The target was acylphosphatase from Methylococcaceae.

Target sequence: MNTIHIIVSGRVQGVYFRAHTKKQAIKQGITGFVSNKKDGSVEIVACANQQSLDSFVSWCNKGPLLAKVSNVLVNDHSITESFTQFEIR

Starting binder sequence: SEARAILRRKIDQTIEVVPDIKEAAIRDEPDEDPKVQLRNAERNLVVLQQQLAALENDPDPDQIAIRKMKKLIVKHKEMIVAIKKLIKRRNQ

In silico complex, binder last:
């Protein structure tokens, strides 16, 4: 189990990005959260096995129908918080 | 045809996350202002209508994607009506 921190930039707020993220995370067995940041980006903390996380990051780069993703920044040194579900915050 | 399958799947996934008209909660953020929700929903509707036009103008139209996109546009129009009613009620 690993935890990563993801910042997704582009036209990513107001396009159901967080709702899509939660559905995707549940499908892939990912715990953590997704949140809109004041600077217009989407923040994701994701905890799962590495295979699930790789697939999830690939999904973030593509984005849902209404989103236009311009950048995905991933950090391996993640928050040590424990998660039992995936939340929209 | 792989591109068609991807697009059809993205449309289906978006239909699943757009709230139904009978749901009062249209927010996906705890503190989102309904006026902001309305502006975002109206922008999204314009984007969807542009995408539908592009699909319809294709020399070999993907009729499955067109039907799904029309369904999504109807859901969005209904959601916009619901947001406008909420704003009107709060302004009385």
């Amino acid at each position: 189990m690993n935890t990563i921190h993801i910042i997704v930039s582009g036209r990513v707020q107001g396009v159901y990005f967080r709702a899509h993220t939660k559905k995707q995370a549940i499908k892939q067995g990912i715990t953590g959260f997704v949140s809109n940041k004041k600077d217009g980006s989407v923040e994701i903390v994701a905890c799962a096995n590495q295979q699930s996380l790789d697939s999830f990051v690939s999904w973030c780069n593509k984005g849902p129908l209404l989103a236009k993703v311009s950048n995905v920044l991933v950090n391996d040194h993640s928050i040590t918080e424990s998660f039992t579900q995936f939340e929209i915050r | 045809s792989e591109a068609r399958a991807i697009l059809r799947r993205k449309i289906d996934q978006t239909i699943e996350v757009v709230p139904d008209i009978k749901e009062a909660a249209i927010r996906d953020e705890p503190d989102e202002d309904p006026k902001v929700q309305l502006r975002n929903a109206e922008r999204n509707l314009v984007v969807l209508q542009q995408q539908l036009a592009a699909l319809e103008n294709d020399p070999d139209p993907d009729q499955i994607a067109i039907r799904k996109m029309k369904k999504l546009i109807v859901k969005h129009k209904e959601m916009i009506v619901a947001i406008k009613k909420l704003i009107k009620r709060r302004n009385q």

All structures and binding effects described here were computed, not measured.

The first step put arginine in place of the binder's Met79, a helix 3 residue that lay against the target's Tyr16. Predicted affinity was essentially unchanged. Arg79 hydrogen-bonded to Tyr16, apparently an even trade for the lost packing, and the starting design remained the parent sequence.

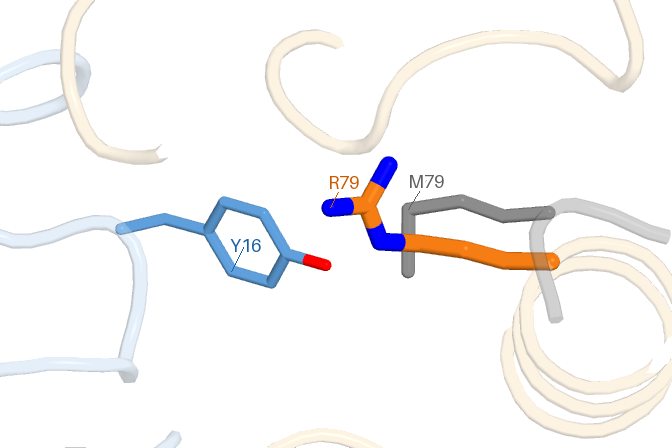
Arginine in place of Met79 beside the target's Tyr16, with the old side chain gray, the new one orange and target residues blue. Dashes in these pictures mark polar contacts in a single prediction; the text counts only contacts that most of the models share.

Next came methionine in place of Ser1, which had no lasting target contact, and glutamate in place of Thr14, which touched the target's Leu65 from helix 1. With both introduced, modelled binding improved, and this became the parent sequence. Glu14 hydrogen-bonded to the target's His20 and rested against His20, Leu65 and Leu66. The binder's Lys10 moved its hydrogen bond from the target's Gly63 backbone to that of Lys62, and the binder's Gln13 bonded to the target's Trp59. Met1 stayed clear of the target, so glutamate's reach was the likelier cause, though it was not tested alone.

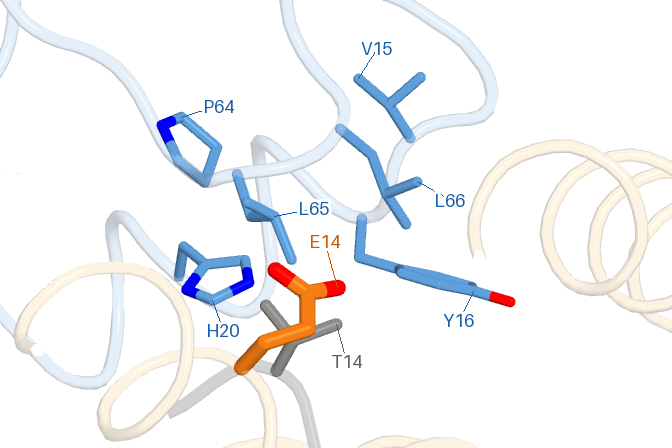
Glutamate in place of Thr14, with the target's His20, Leu65 and Leu66.

Methionine in place of Asn44 was paired with valine in place of Met69. From helix 2, Asn44 had hydrogen-bonded to the target's Gly14 backbone and Tyr16, while Met69 in helix 3 touched the target's Leu65. The prediction was a steep decline from the parent sequence. Met44 packed along the target's loop without those bonds, and Val69 fell short of Leu65. Either loss could have been responsible.

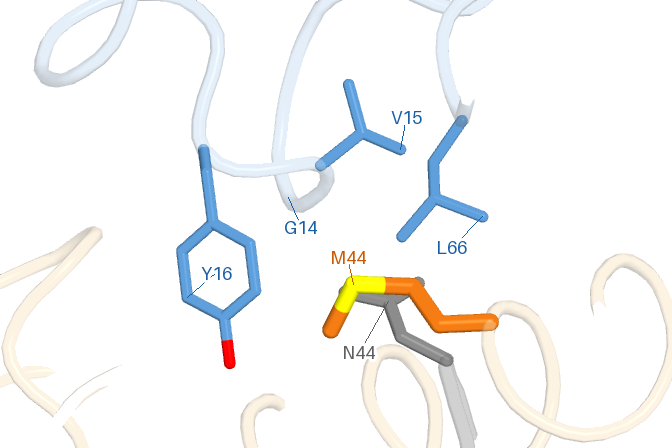
Methionine in place of Asn44, with the target's Gly14, Val15, Tyr16 and Leu66.

Leucine was tried in place of Ala41, a helix 2 residue that grazed the target's Tyr16. This variant was predicted to be a much weaker binder than the parent sequence. Leucine still only grazed Tyr16, while the binder's Lys10 returned to the target's Gly63 and its Ile11 left the target's Leu65. The added bulk may have shifted the helices.

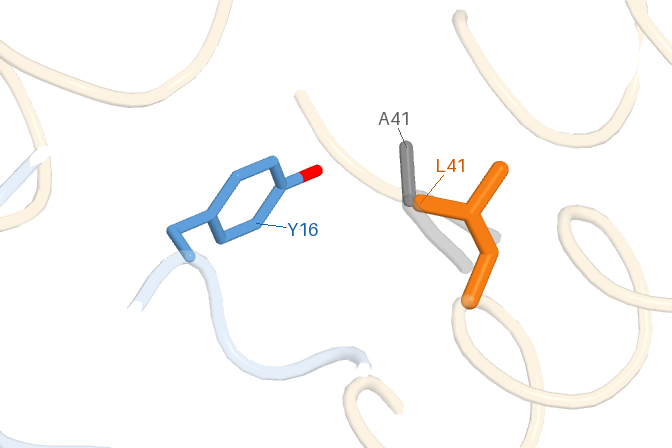
Leucine in place of Ala41, near the target's Tyr16.

Valine in place of Ala41 changed the same position at the edge of the target's Tyr16. In the model it made binding less potent, though the drop was smaller than with leucine. Valine gained no real contact, and the binder's bonds to the target's Lys62 and Trp59 disappeared, again suggesting little room here.

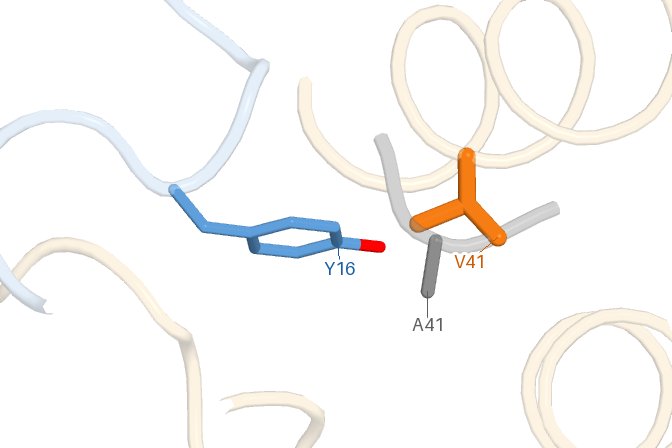
Valine in place of Ala41, near the target's Tyr16.

Another step put tyrosine in place of Asn44, the hydrogen-bonding partner of the target's Gly14 and Tyr16. Predicted affinity was greatly reduced. The ring lay against the target's Val15, Tyr16 and Leu66 but made neither bond, and the binder's His76 also lost its bond to Tyr16. Packing apparently could not substitute for these polar contacts.

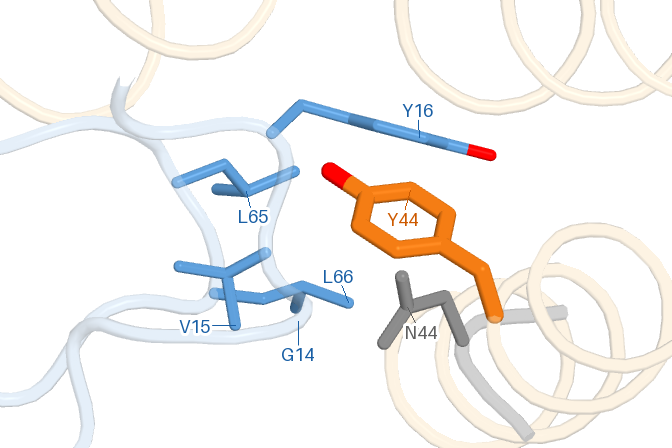
Tyrosine in place of Asn44, with the target's Gly14, Val15, Tyr16 and Leu66.

Lysine in place of Glu14 was combined with aspartate in place of Glu16. In helix 1, Glu14 had bonded to the target's His20, and Glu16 had formed a salt bridge with the target's Lys27. With these mutations, modelled binding weakened sharply. No reliable binding arrangement emerged, so contacts could not be read. Reversing a charge beside the target's His20 and Lys23 was a plausible but unisolated cause.

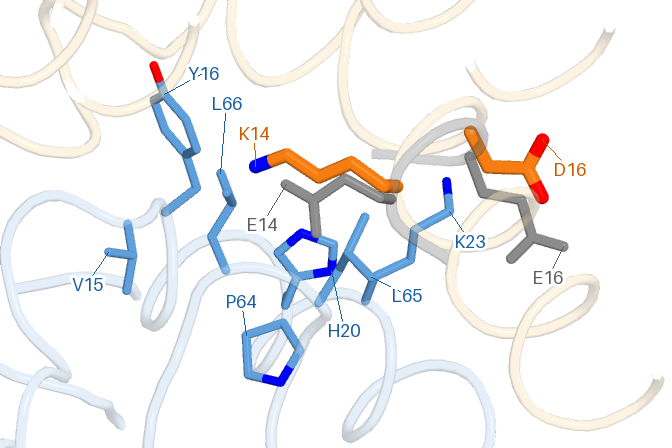
Lysine in place of Glu14 and aspartate in place of Glu16, with the target's His20, Lys23 and Leu65.

Serine in place of Asn44 offered a shorter polar side chain where the amide had bonded to the target's Gly14 and Tyr16. The computed result was a decline from the parent sequence. Ser44 only skimmed the loop, and the binder's Asn40 lost touch with Gly14. Polarity alone seemed insufficient without asparagine's length and geometry.

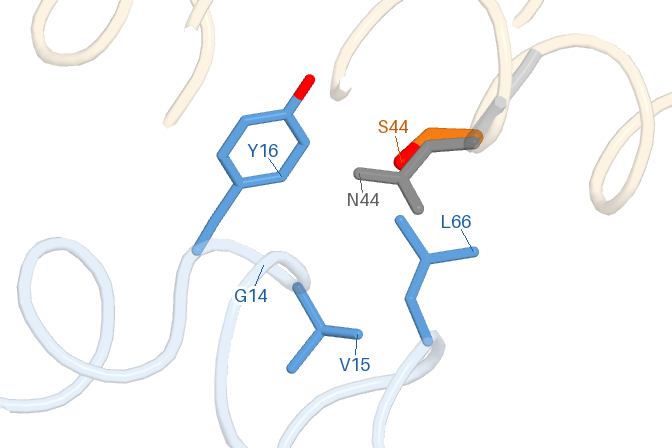
Serine in place of Asn44, with the target's Gly14, Tyr16 and Leu66.

Aspartate then went in place of both Glu14 and Glu16, the partners of the target's His20 and Lys27. The variant was expected to be a far weaker binder than the parent sequence. Asp14 kept the hydrogen bond but stopped packing against the target's His20 and Leu66, and Asp16 paired with the target's Lys23 instead. With charge unchanged, length probably mattered at one or both positions.

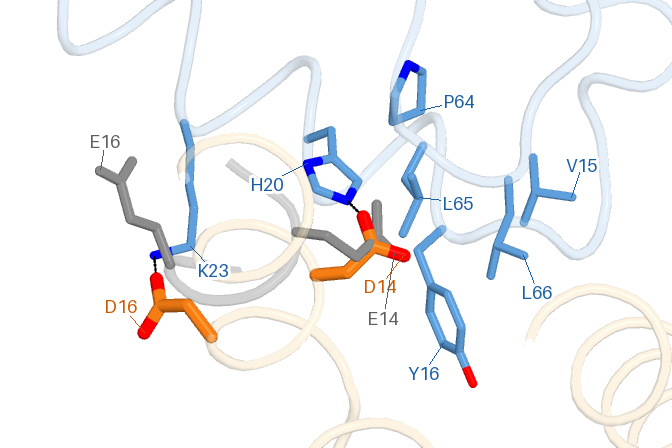
Aspartate in place of Glu14 and Glu16, with the target's His20, Lys23 and Leu66.

Leucine in place of Gln51 came with valine in place of His76. Gln51 in helix 2 had brushed the target's Leu65, and His76 in helix 3 had bonded to and leaned on the target's Tyr16. Together they lowered predicted potency. Leu51 settled against Leu65, but Val76 had no stable target contact, a loss that may have outweighed the gain.

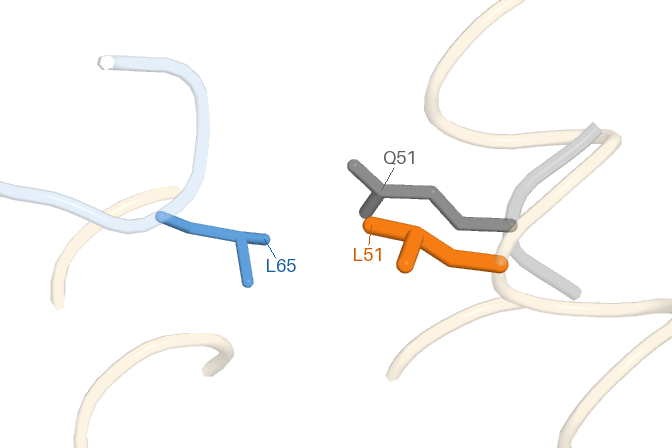
Leucine in place of Gln51, beside the target's Leu65.

Tryptophan was placed in helix 3 in place of Leu72, which had scarcely reached the target's Leu65. Computed affinity fell substantially. Trp72 met the target's Tyr16, but the binder's Ile11 and Gln13 lost the target's Leu65 and Trp59, respectively. The large ring probably displaced helix 1.

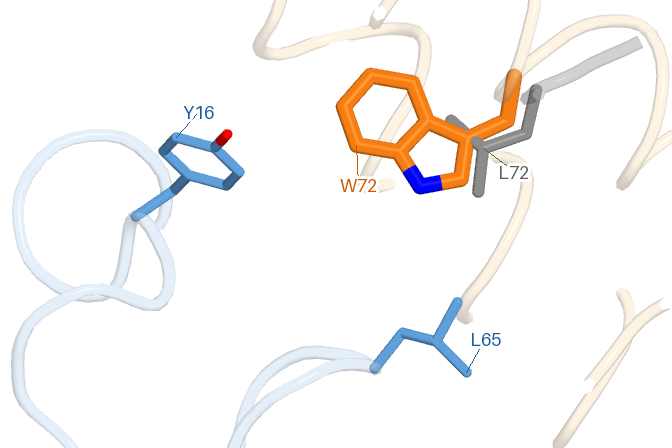
Tryptophan in place of Leu72, with the target's Tyr16 and Leu65.

The next step put phenylalanine in place of Ile21, which touched the target's Tyr16 from helix 1, and glutamine in place of Glu32, a loop residue salt-bridged to the target's Arg18. With the pair introduced, predicted binding weakened greatly. Phe21 held no consistent target contact, and neutral Gln32 only brushed Arg18 and the target's Asn36. Both losses may have contributed.

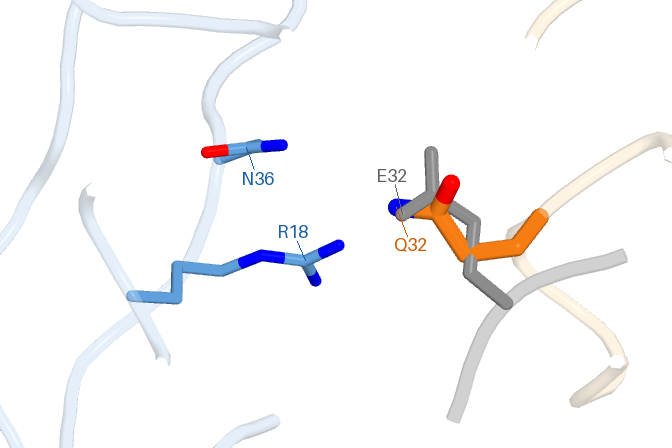
Glutamine in place of Glu32, with the target's Arg18 and Asn36.

Lysine in place of Met69 altered a side chain that rested on the target's Leu65. The model showed a large decline from the parent sequence. Lys69 hardly reached Leu65, and the binder's bonds to the target's Lys62 and Trp59 were lost. A charged tip probably suited this nonpolar patch poorly.

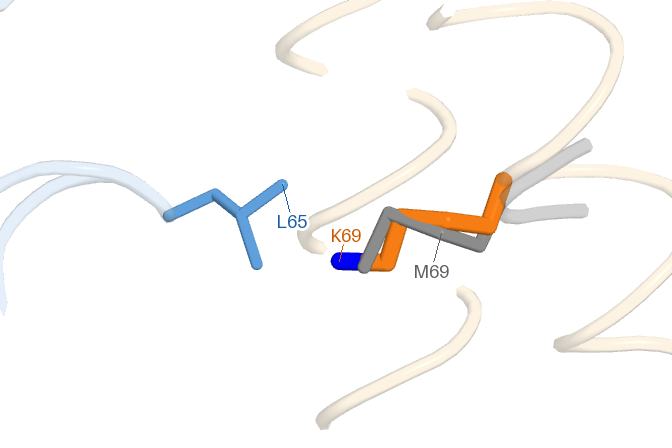
Lysine in place of Met69, beside the target's Leu65.

Tryptophan was tried in place of Glu32, the salt-bridge partner of the target's Arg18. This variant was predicted to be a weaker binder than the parent sequence. Trp32 lay against the target's Ala19 and Ile88, and the binder's Asp31 backbone bonded to Arg18, but these gains apparently did not repay the lost charge pair.

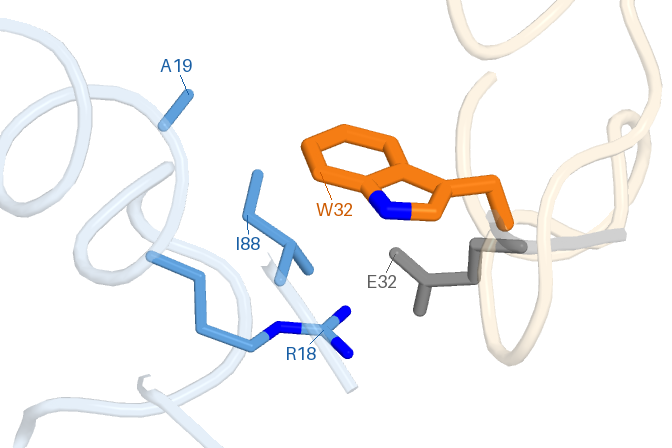
Tryptophan in place of Glu32, with the target's Arg18, Ala19 and Ile88.

Glutamate went in place of Ile6, a helix 1 residue with no regular target contact. The mutation raised predicted potency and was carried into the parent sequence. Glu6 only grazed the target's Lys62, so contacts did not explain the gain. Its charge may have eased repulsion between that lysine and the binder's Arg9.

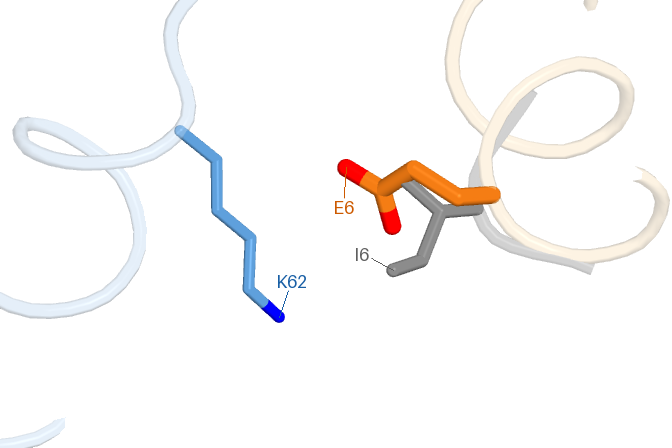
Glutamate in place of Ile6, near the target's Lys62.

Threonine in place of Glu14 was combined with isoleucine in place of Ala41. Glu14 had engaged the target's His20 and Leu65, and Ala41 had grazed the target's Tyr16. Predicted affinity was greatly reduced. Thr14 bonded to His20 but lost the packing, and Ile41 added no real contact. Since bulk at position 41 had been costly alone, threonine's share was uncertain.

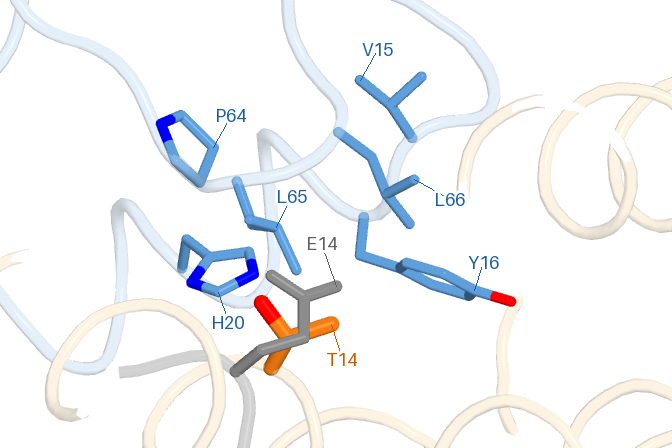
Threonine in place of Glu14, with the target's His20 and Leu65.

Tyrosine in place of Lys10 came with methionine in place of Ala41. Lys10 had bonded to the target's Lys62 backbone and touched its Leu65, while Ala41 sat at the fringe of the target's Tyr16. With both introduced, modelled binding weakened sharply. Tyr10 bonded to the target's backbone from Gly63 to Leu65, Met41 gained nothing, and the binder's links to the target's Trp59 and Lys27 broke. Crowding at position 41 may have been enough, leaving tyrosine's effect unresolved.

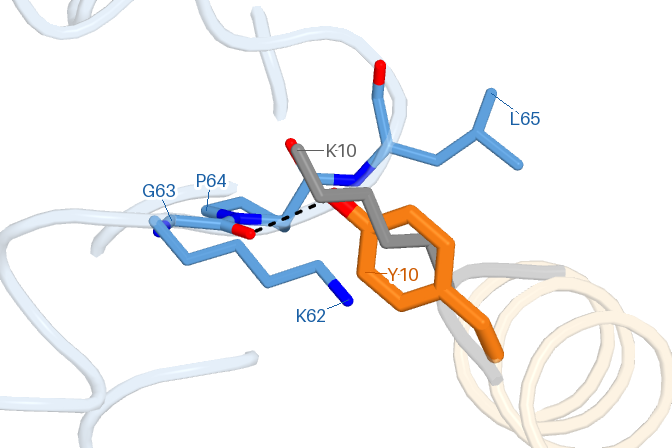
Tyrosine in place of Lys10, with the target's Lys62, Gly63, Pro64 and Leu65.

The best design carried methionine in place of Ser1, glutamate in place of Ile6 and glutamate in place of Thr14. It was predicted to bind far better than the starting design, with a confidently modelled interface.

Final binder sequence: MEARAELRRKIDQEIEVVPDIKEAAIRDEPDEDPKVQLRNAERNLVVLQQQLAALENDPDPDQIAIRKMKKLIVKHKEMIVAIKKLIKRRNQ

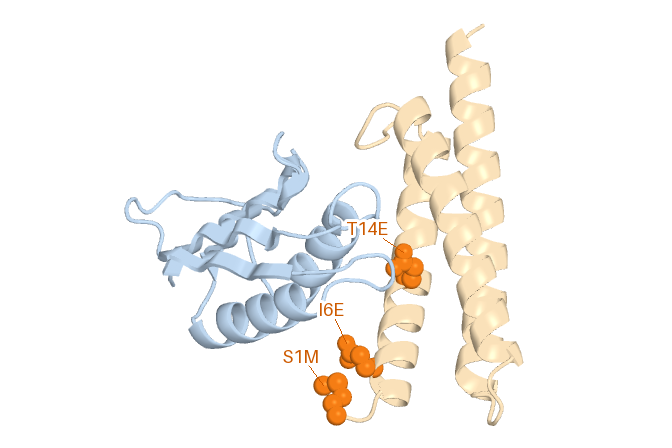
The final complex, with the target pale blue, the binder pale orange and side chains differing from the start as orange spheres.

The predictions favored a binder that surrounded the target's Tyr16, Leu65 and Leu66 with nonpolar packing and well-placed hydrogen bonds. The binder's Asn44 had the clearest support, bonding to the target's Gly14 and Tyr16 where neither tyrosine nor serine could stand in. Its Ile21, His76 and Met79 covered Tyr16, with arginine tolerated at 79. Its Ile11, Val47 and Leu48 covered the target's leucines, and position 69 preferred methionine to lysine.

Around that core, the models favored acidic binder residues: Glu14 reaching the target's His20, Glu32 pairing with its Arg18, and Glu6 near its Lys62. Many weaker variants lost the bonds from the binder's Lys10 and Gln13 to the target's Lys62 and Trp59, making these worth watching. The changes to avoid were extra bulk at binder positions 41 and 72, trading the anchoring polar contacts for packing, and shortening Glu14 and Glu16 together.